Biochemist: The target is the POTRA domain of chloroplastic outer envelope protein 80 from Arabidopsis thaliana.

Target sequence: AEVNNISIRFLDRKTGEPTKGKTSPETILRQLTTKKGQVYSMLQGKRDVDTVLAMGIMEDVSIIPQPAGDSGKVDLIMNCVER

Starting minibinder: MSPAEELAEAYREYFRKLVRKGKTFYMDIAYWFARAAKSFGYKEPGFPKDREDIERQFEEAARQ

Predicted starting complex, target first:
């Protein structure tokens, strides 16, 4: 499926609830090989997760694809739990 | 493995992390993977229906 949107979501380490985060989303997005308009690959997504973890500032990182409405594309949400 | 099955496996991985490490954020992430799996058509009798179901299963696992 084609990637429609990629968004960064910060989660509070203690509560798991959405939070503002300390890291600029742009800093994270710059690290990703997955881009809007490309065919999504779970393998490429795992590589991107490992790249962001290698930055050393995250306790956990995951990418969750979701259907982008009826478009046949997927939205990717990168969950970042900061240290 | 299908996308739905891959997402269900990710759910199980995060559920195991939740049980092993006990951090609340693992429960929320597990829930989102379970929801995503169902959005892609995953359906199995024991698969959690909602967050409340995950909480119940976690409490049962933690007692053992």
């Amino acid at each position: 499926a084609e990637v429609n949107n990629i968004s960064i979501r910060f989660l509070d380490r203690k509560t798991g609830e959405p939070t503002k985060g300390k890291t600029s989303p742009e800093t994270i997005l710059r690290q990703l090989t997955t881009k809007k308009g490309q065919v999504y690959s779970m393998l490429q997504g795992k590589r991107d997760v490992d790249t962001v973890l290698a930055m050393g500032i995250m306790e956990d990182v995951s990418i969750i694809p979701q259907p982008a409405g009826d478009s046949g594309k997927v939205d990717l949400i990168m969950n970042c739990v900061e240290r | 493995m299908s996308p739905a099955e891959e997402l269900a496996e990710a759910y199980r991985e995060y559920f195991r992390k939740l049980v092993r490490k006990g951090k609340t954020f693992y429960m929320d992430i597990a829930y989102w993977f379970a929801r995503a799996a169902k959005s892609f058509g995953y359906k199995e009798p024991g698969f959690p229906k909602d967050r409340e179901d995950i909480e119940r299963q976690f409490e049962e696992a933690a007692r053992q």

Structural biologist: All the structures and binding outcomes we discuss are computed predictions, not measurements.

Biochemist: What does F25Y do in the binder's second helix?

Structural biologist: F25 rests against target R13, E59, D60 and V81. The change is predicted to improve binding and is carried forward. Tyrosine keeps those contacts and adds a hydrogen bond to E59, which probably explains the gain. Binder W32 also trades target L11 and N79 for Q66.

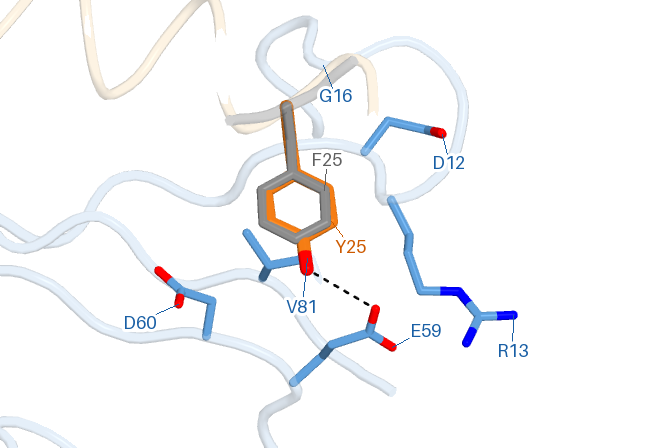
F25Y near target R13, E59, D60 and V81, with the old side chain gray, the new one orange and target residues blue. In every panel, a dashed line is a polar contact in that particular model; a bond that most other predictions lack is treated as absent in the text.

Biochemist: And E6F, in the first helix?

Structural biologist: E6 lies against target M42. This mutant scores far below the best design so far. It has no reliable bound pose, so I can only suggest that a rigid ring fits poorly where flexible glutamate sits.

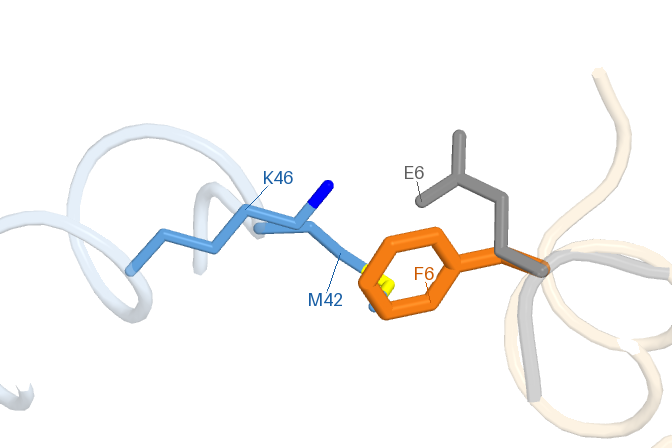
E6F overlaid on the earlier design's pose, near target M42 and K46.

Biochemist: What about E6I/W32H?

Structural biologist: E6 touches target M42, while W32, in the second helix, meets target R9, I64, Q66 and I77. Computed binding drops sharply, with no dependable placement. Histidine may offer too little packing surface, but either change could be responsible.

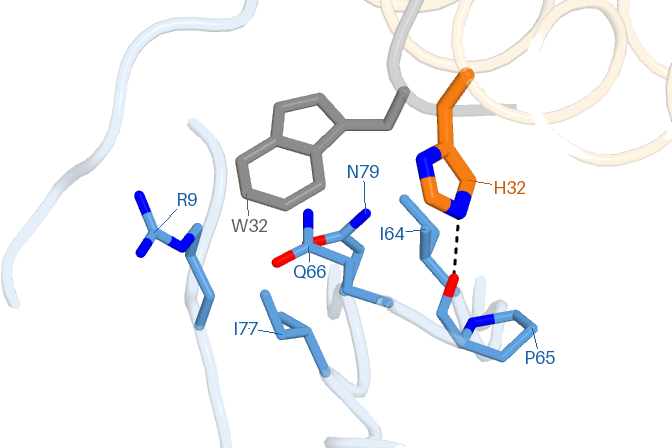
W32H near target R9, I64, Q66 and I77.

Biochemist: How does T24Y fare?

Structural biologist: T24, early in the second helix, contacts target T15. Predicted binding is essentially unchanged, so threonine stays. Tyrosine touches the same residue, and its larger ring apparently finds nothing extra to grip.

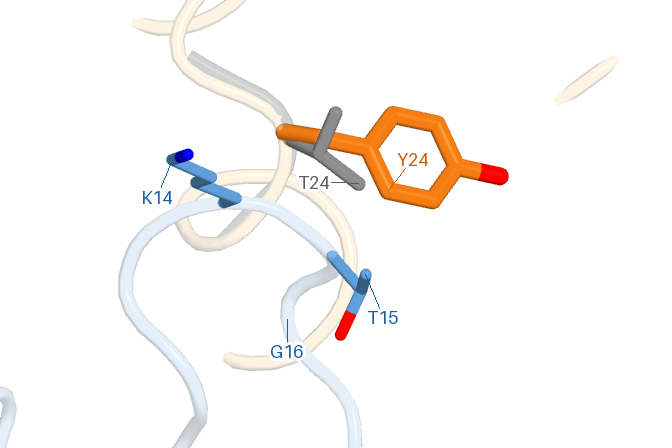
T24Y beside target K14, T15 and G16.

Biochemist: And F40V, farther along that helix?

Structural biologist: F40 covers target P65, Q66, P67 and V74. The calculation strongly disfavors valine and gives no trustworthy pose. Aromatic rings stack well against prolines, and valine is probably too short to span this patch.

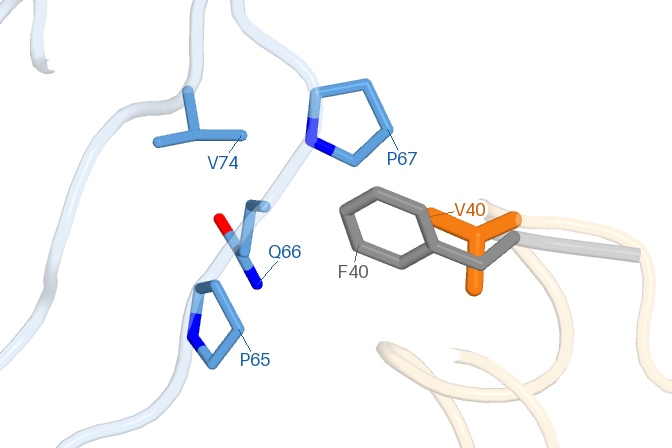
F40V overlaid on the earlier design's pose, near target P65, Q66, P67 and V74.

Biochemist: What happens with F33I?

Structural biologist: F33, midway along the second helix, sits against target S62 and I64. Isoleucine is expected to reduce affinity greatly, and the binder's position becomes uncertain. It is still hydrophobic, so the trouble may be its shape, which branches close to the backbone.

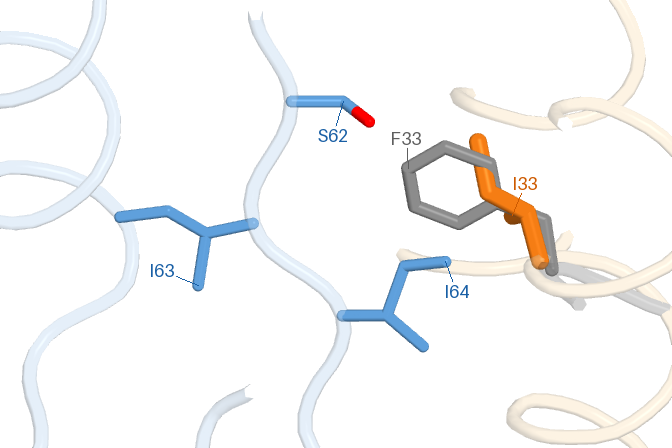
F33I beside target S62, I63 and I64.

Biochemist: And next door, W32E?

Structural biologist: W32 spreads across target R9, I64, Q66 and I77. Glutamate is predicted to impair binding severely, leaving no clear pose to inspect. It could in principle pair with R9, but that seems a poor substitute for tryptophan's broad surface.

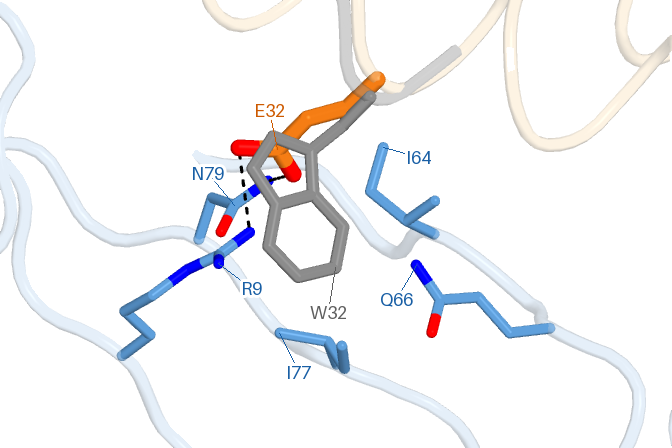
W32E near target R9, I64, Q66 and I77.

Biochemist: What does I29Y do?

Structural biologist: I29, also in the second helix, makes a nonpolar contact with target L11. Computed binding goes down steeply. No convincing complex emerges, though a long ring with a polar tip may simply not fit there.

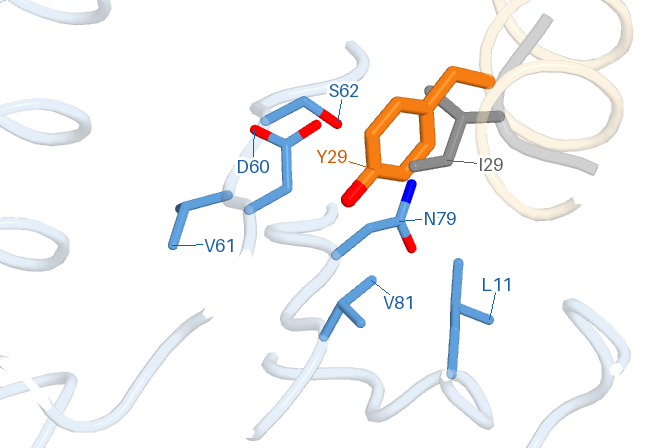
I29Y near target L11, S62, N79 and V81.

Biochemist: How about its neighbor, with D28T?

Structural biologist: D28 forms a salt bridge with target R9. The change is strongly favored by the calculation and joins F25Y in the best design so far. Threonine gives up the bridge, nestles against target L11 and hydrogen bonds to the backbone of target G16. Binder W32 also returns to target L11 and N79, leaving I64 and Q66. A methyl and a hydroxyl seem to suit this partly nonpolar spot better than a charge does.

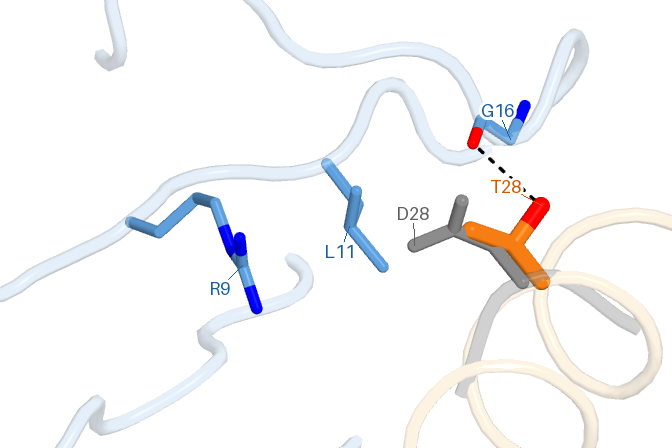
D28T among target R9, L11 and G16.

Biochemist: What about E6R/Y14L, both in the first helix?

Structural biologist: E6 contacts target M42, and Y14 lies against target D60 and S62, hydrogen bonding to D60. The pair scores far below the best design so far. Arginine only grazes M42, and leucine makes no lasting target contact. Either loss could matter, and this mutant cannot separate them.

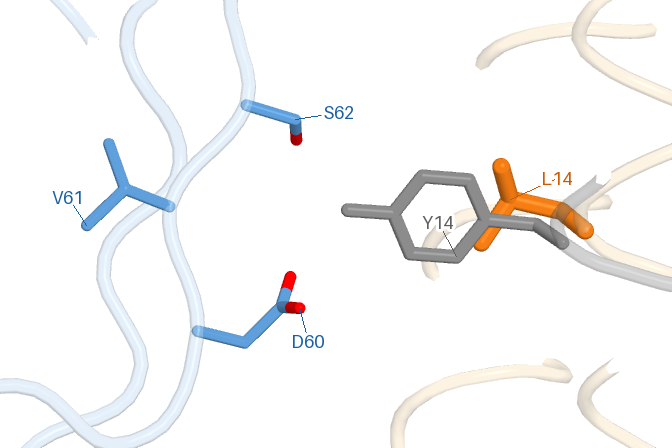
Y14L beside target D60, V61 and S62.

Biochemist: And A10Q/F33L?

Structural biologist: A10, in the first helix, has no consistent target contact, while F33 touches target S62 and I64. Together the changes are expected to enhance affinity, and both are kept. Glutamine brushes target M42 and I63, and leucine retains I64. Binder L7 picks up M42, though binder Y25 loses its hydrogen bond to target E59. Neither change can take the credit alone, but position 33 evidently need not be aromatic in this setting. Leucine may fit the helix better than isoleucine does.

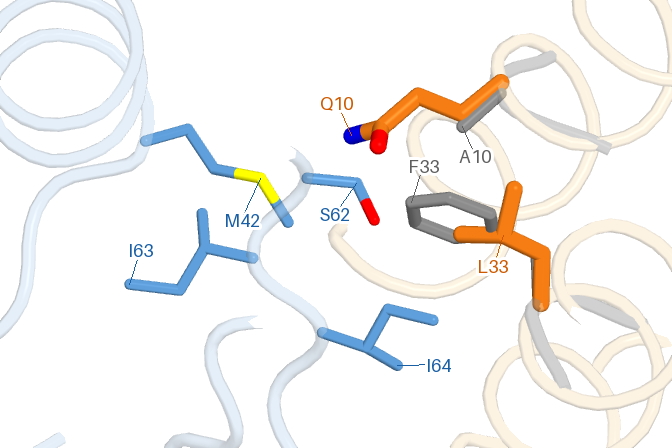
A10Q/F33L near target M42, S62, I63 and I64.

Biochemist: What comes of A36S?

Structural biologist: A36, in the second helix, lightly touches target I64, P65 and Q66. Serine is predicted to impair binding greatly, even though it hydrogen bonds to the P65 backbone. Binder W32 swaps target L11 and N79 for Q66, and binder K23 comes near the similarly charged target R13. Accommodating a hydroxyl here may disturb the interface more than the new bond repays.

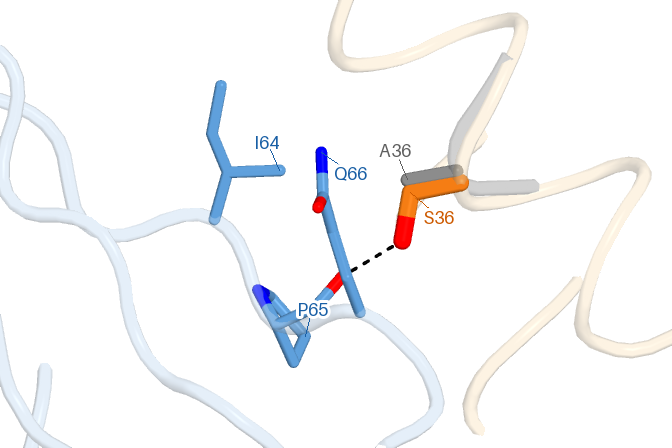
A36S beside target I64, P65 and Q66.

Biochemist: How does F40L compare?

Structural biologist: F40 still covers target P65, Q66, P67 and V74. Computed binding goes down, so phenylalanine stays. Leucine has no stable hold on the target, although binder Y25 regains its hydrogen bond to target E59 and binder W32 reaches target I64. As with valine, the patch seems to miss the ring.

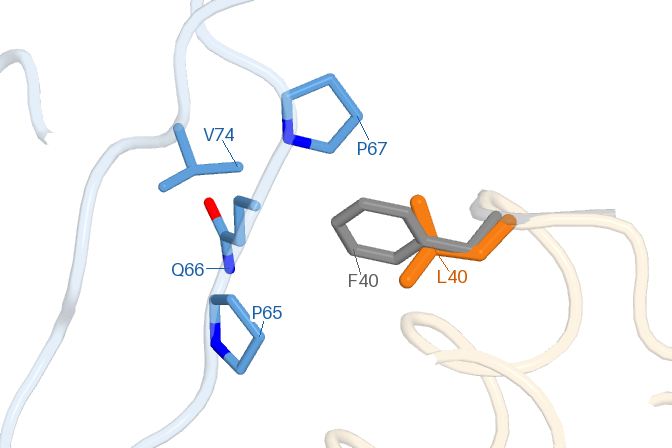
F40L near target P65, Q66, P67 and V74.

Biochemist: And P3L, at the start of the first helix?

Structural biologist: P3 makes only glancing contact with target M42. The mutant scores above the best design so far and replaces it. Leucine settles against target M42 and P65, and that longer hydrophobic reach probably helps. Meanwhile, binder Y25 recovers its hydrogen bond to target E59, and binder L7 lets go of M42.

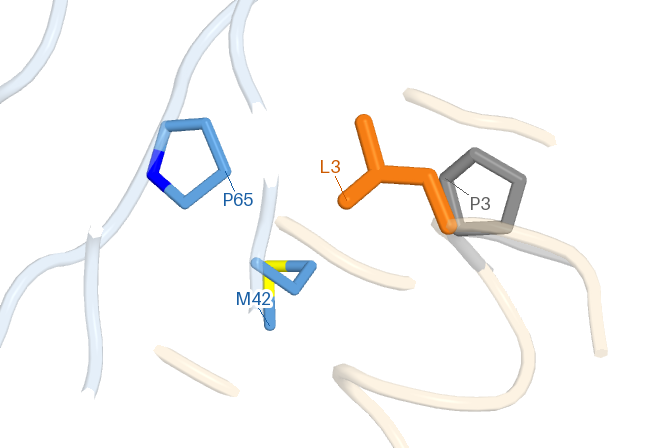
P3L beside target M42 and P65.

Biochemist: What does K17R do, later in that helix?

Structural biologist: K17 just reaches target D60. Expected affinity stays about level, so lysine is retained. Arginine does form a salt bridge with D60, but the cost of shedding water and fixing a flexible side chain may cancel the benefit.

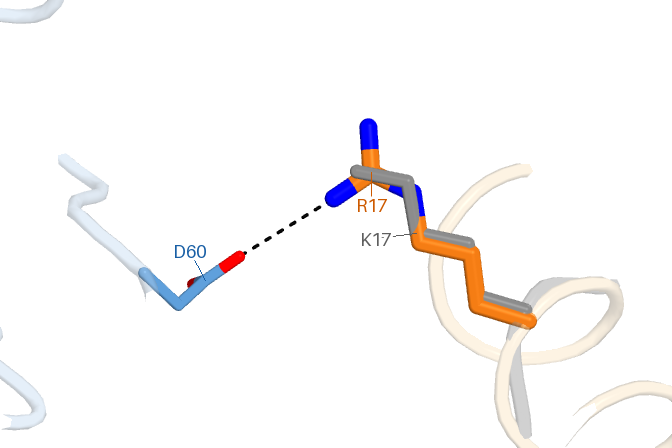
K17R near target D60.

Biochemist: And Y25R?

Structural biologist: Y25 contacts target R13, E59, D60 and V81, with a hydrogen bond to E59. Arginine is heavily disfavored by the calculation. It keeps R13 and V81, hydrogen bonds to the R13 backbone and forms a salt bridge with E59. However, it loses D60 and puts positive charge beside R13, while binder K23 loses its own bridge to E59. Repulsion and lost ring packing probably outweigh the new bonds.

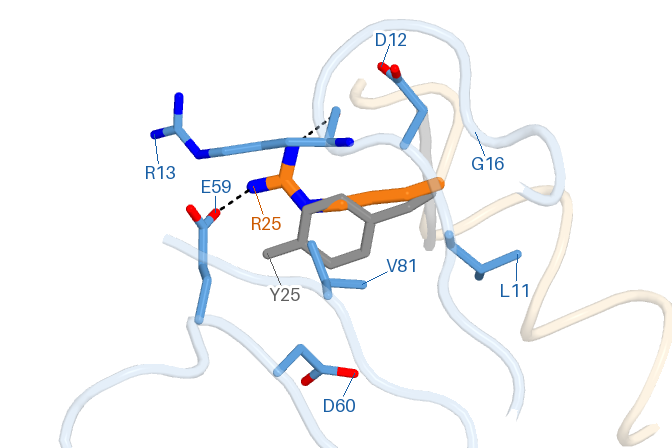
Y25R among target R13, E59, D60 and V81.

Biochemist: Which design comes out best overall?

Structural biologist: The one carrying P3L/A10Q/F25Y/D28T/F33L. Its predicted binding is far better than the starting design's, and its interface is modelled with confidence.

Its sequence is: MSLAEELAEQYREYFRKLVRKGKTYYMTIAYWLARAAKSFGYKEPGFPKDREDIERQFEEAARQ

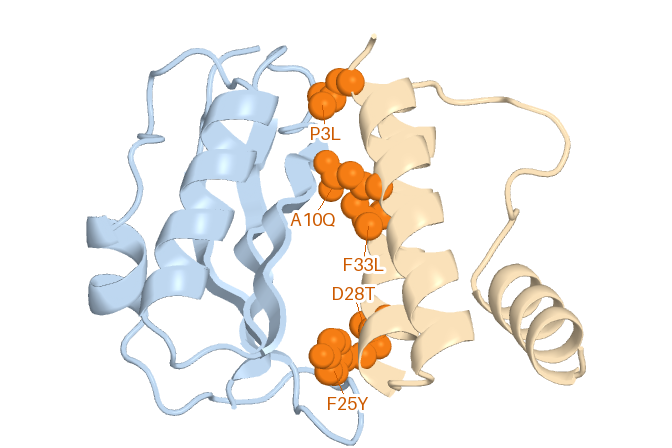
The final complex, with the target pale blue, the binder pale orange and side chains that differ from the start as orange spheres.

Biochemist: So what does this target want from a binder?

Structural biologist: The predictions favor three aromatic anchors on the binder's second helix: Y25 against target R13, E59, D60 and V81, W32 against target R9, L11 and N79, and F40 over target P65, Q66, P67 and V74. Between them, they favor a small, neutral hydrogen bonding residue, T28, at target L11 and G16, with aliphatic I29 on target L11, L33 on target I64, and alanine at binder position 36.

On the first helix, they favor hydrophobic L3 at target M42 and P65. The best design also keeps E6 on target M42 and Y14 on target D60, and carries Q10, though Y14, Q10 and L33 are only assessed in paired changes.

The calculations argue against phenylalanine at binder position 6, arginine at 25, tyrosine at 29, glutamate at 32, isoleucine at 33, serine at 36 and smaller aliphatic residues at 40. An added hydrogen bond or salt bridge is not enough by itself, and appears to help predicted binding only when the side chain also fits the surrounding surface.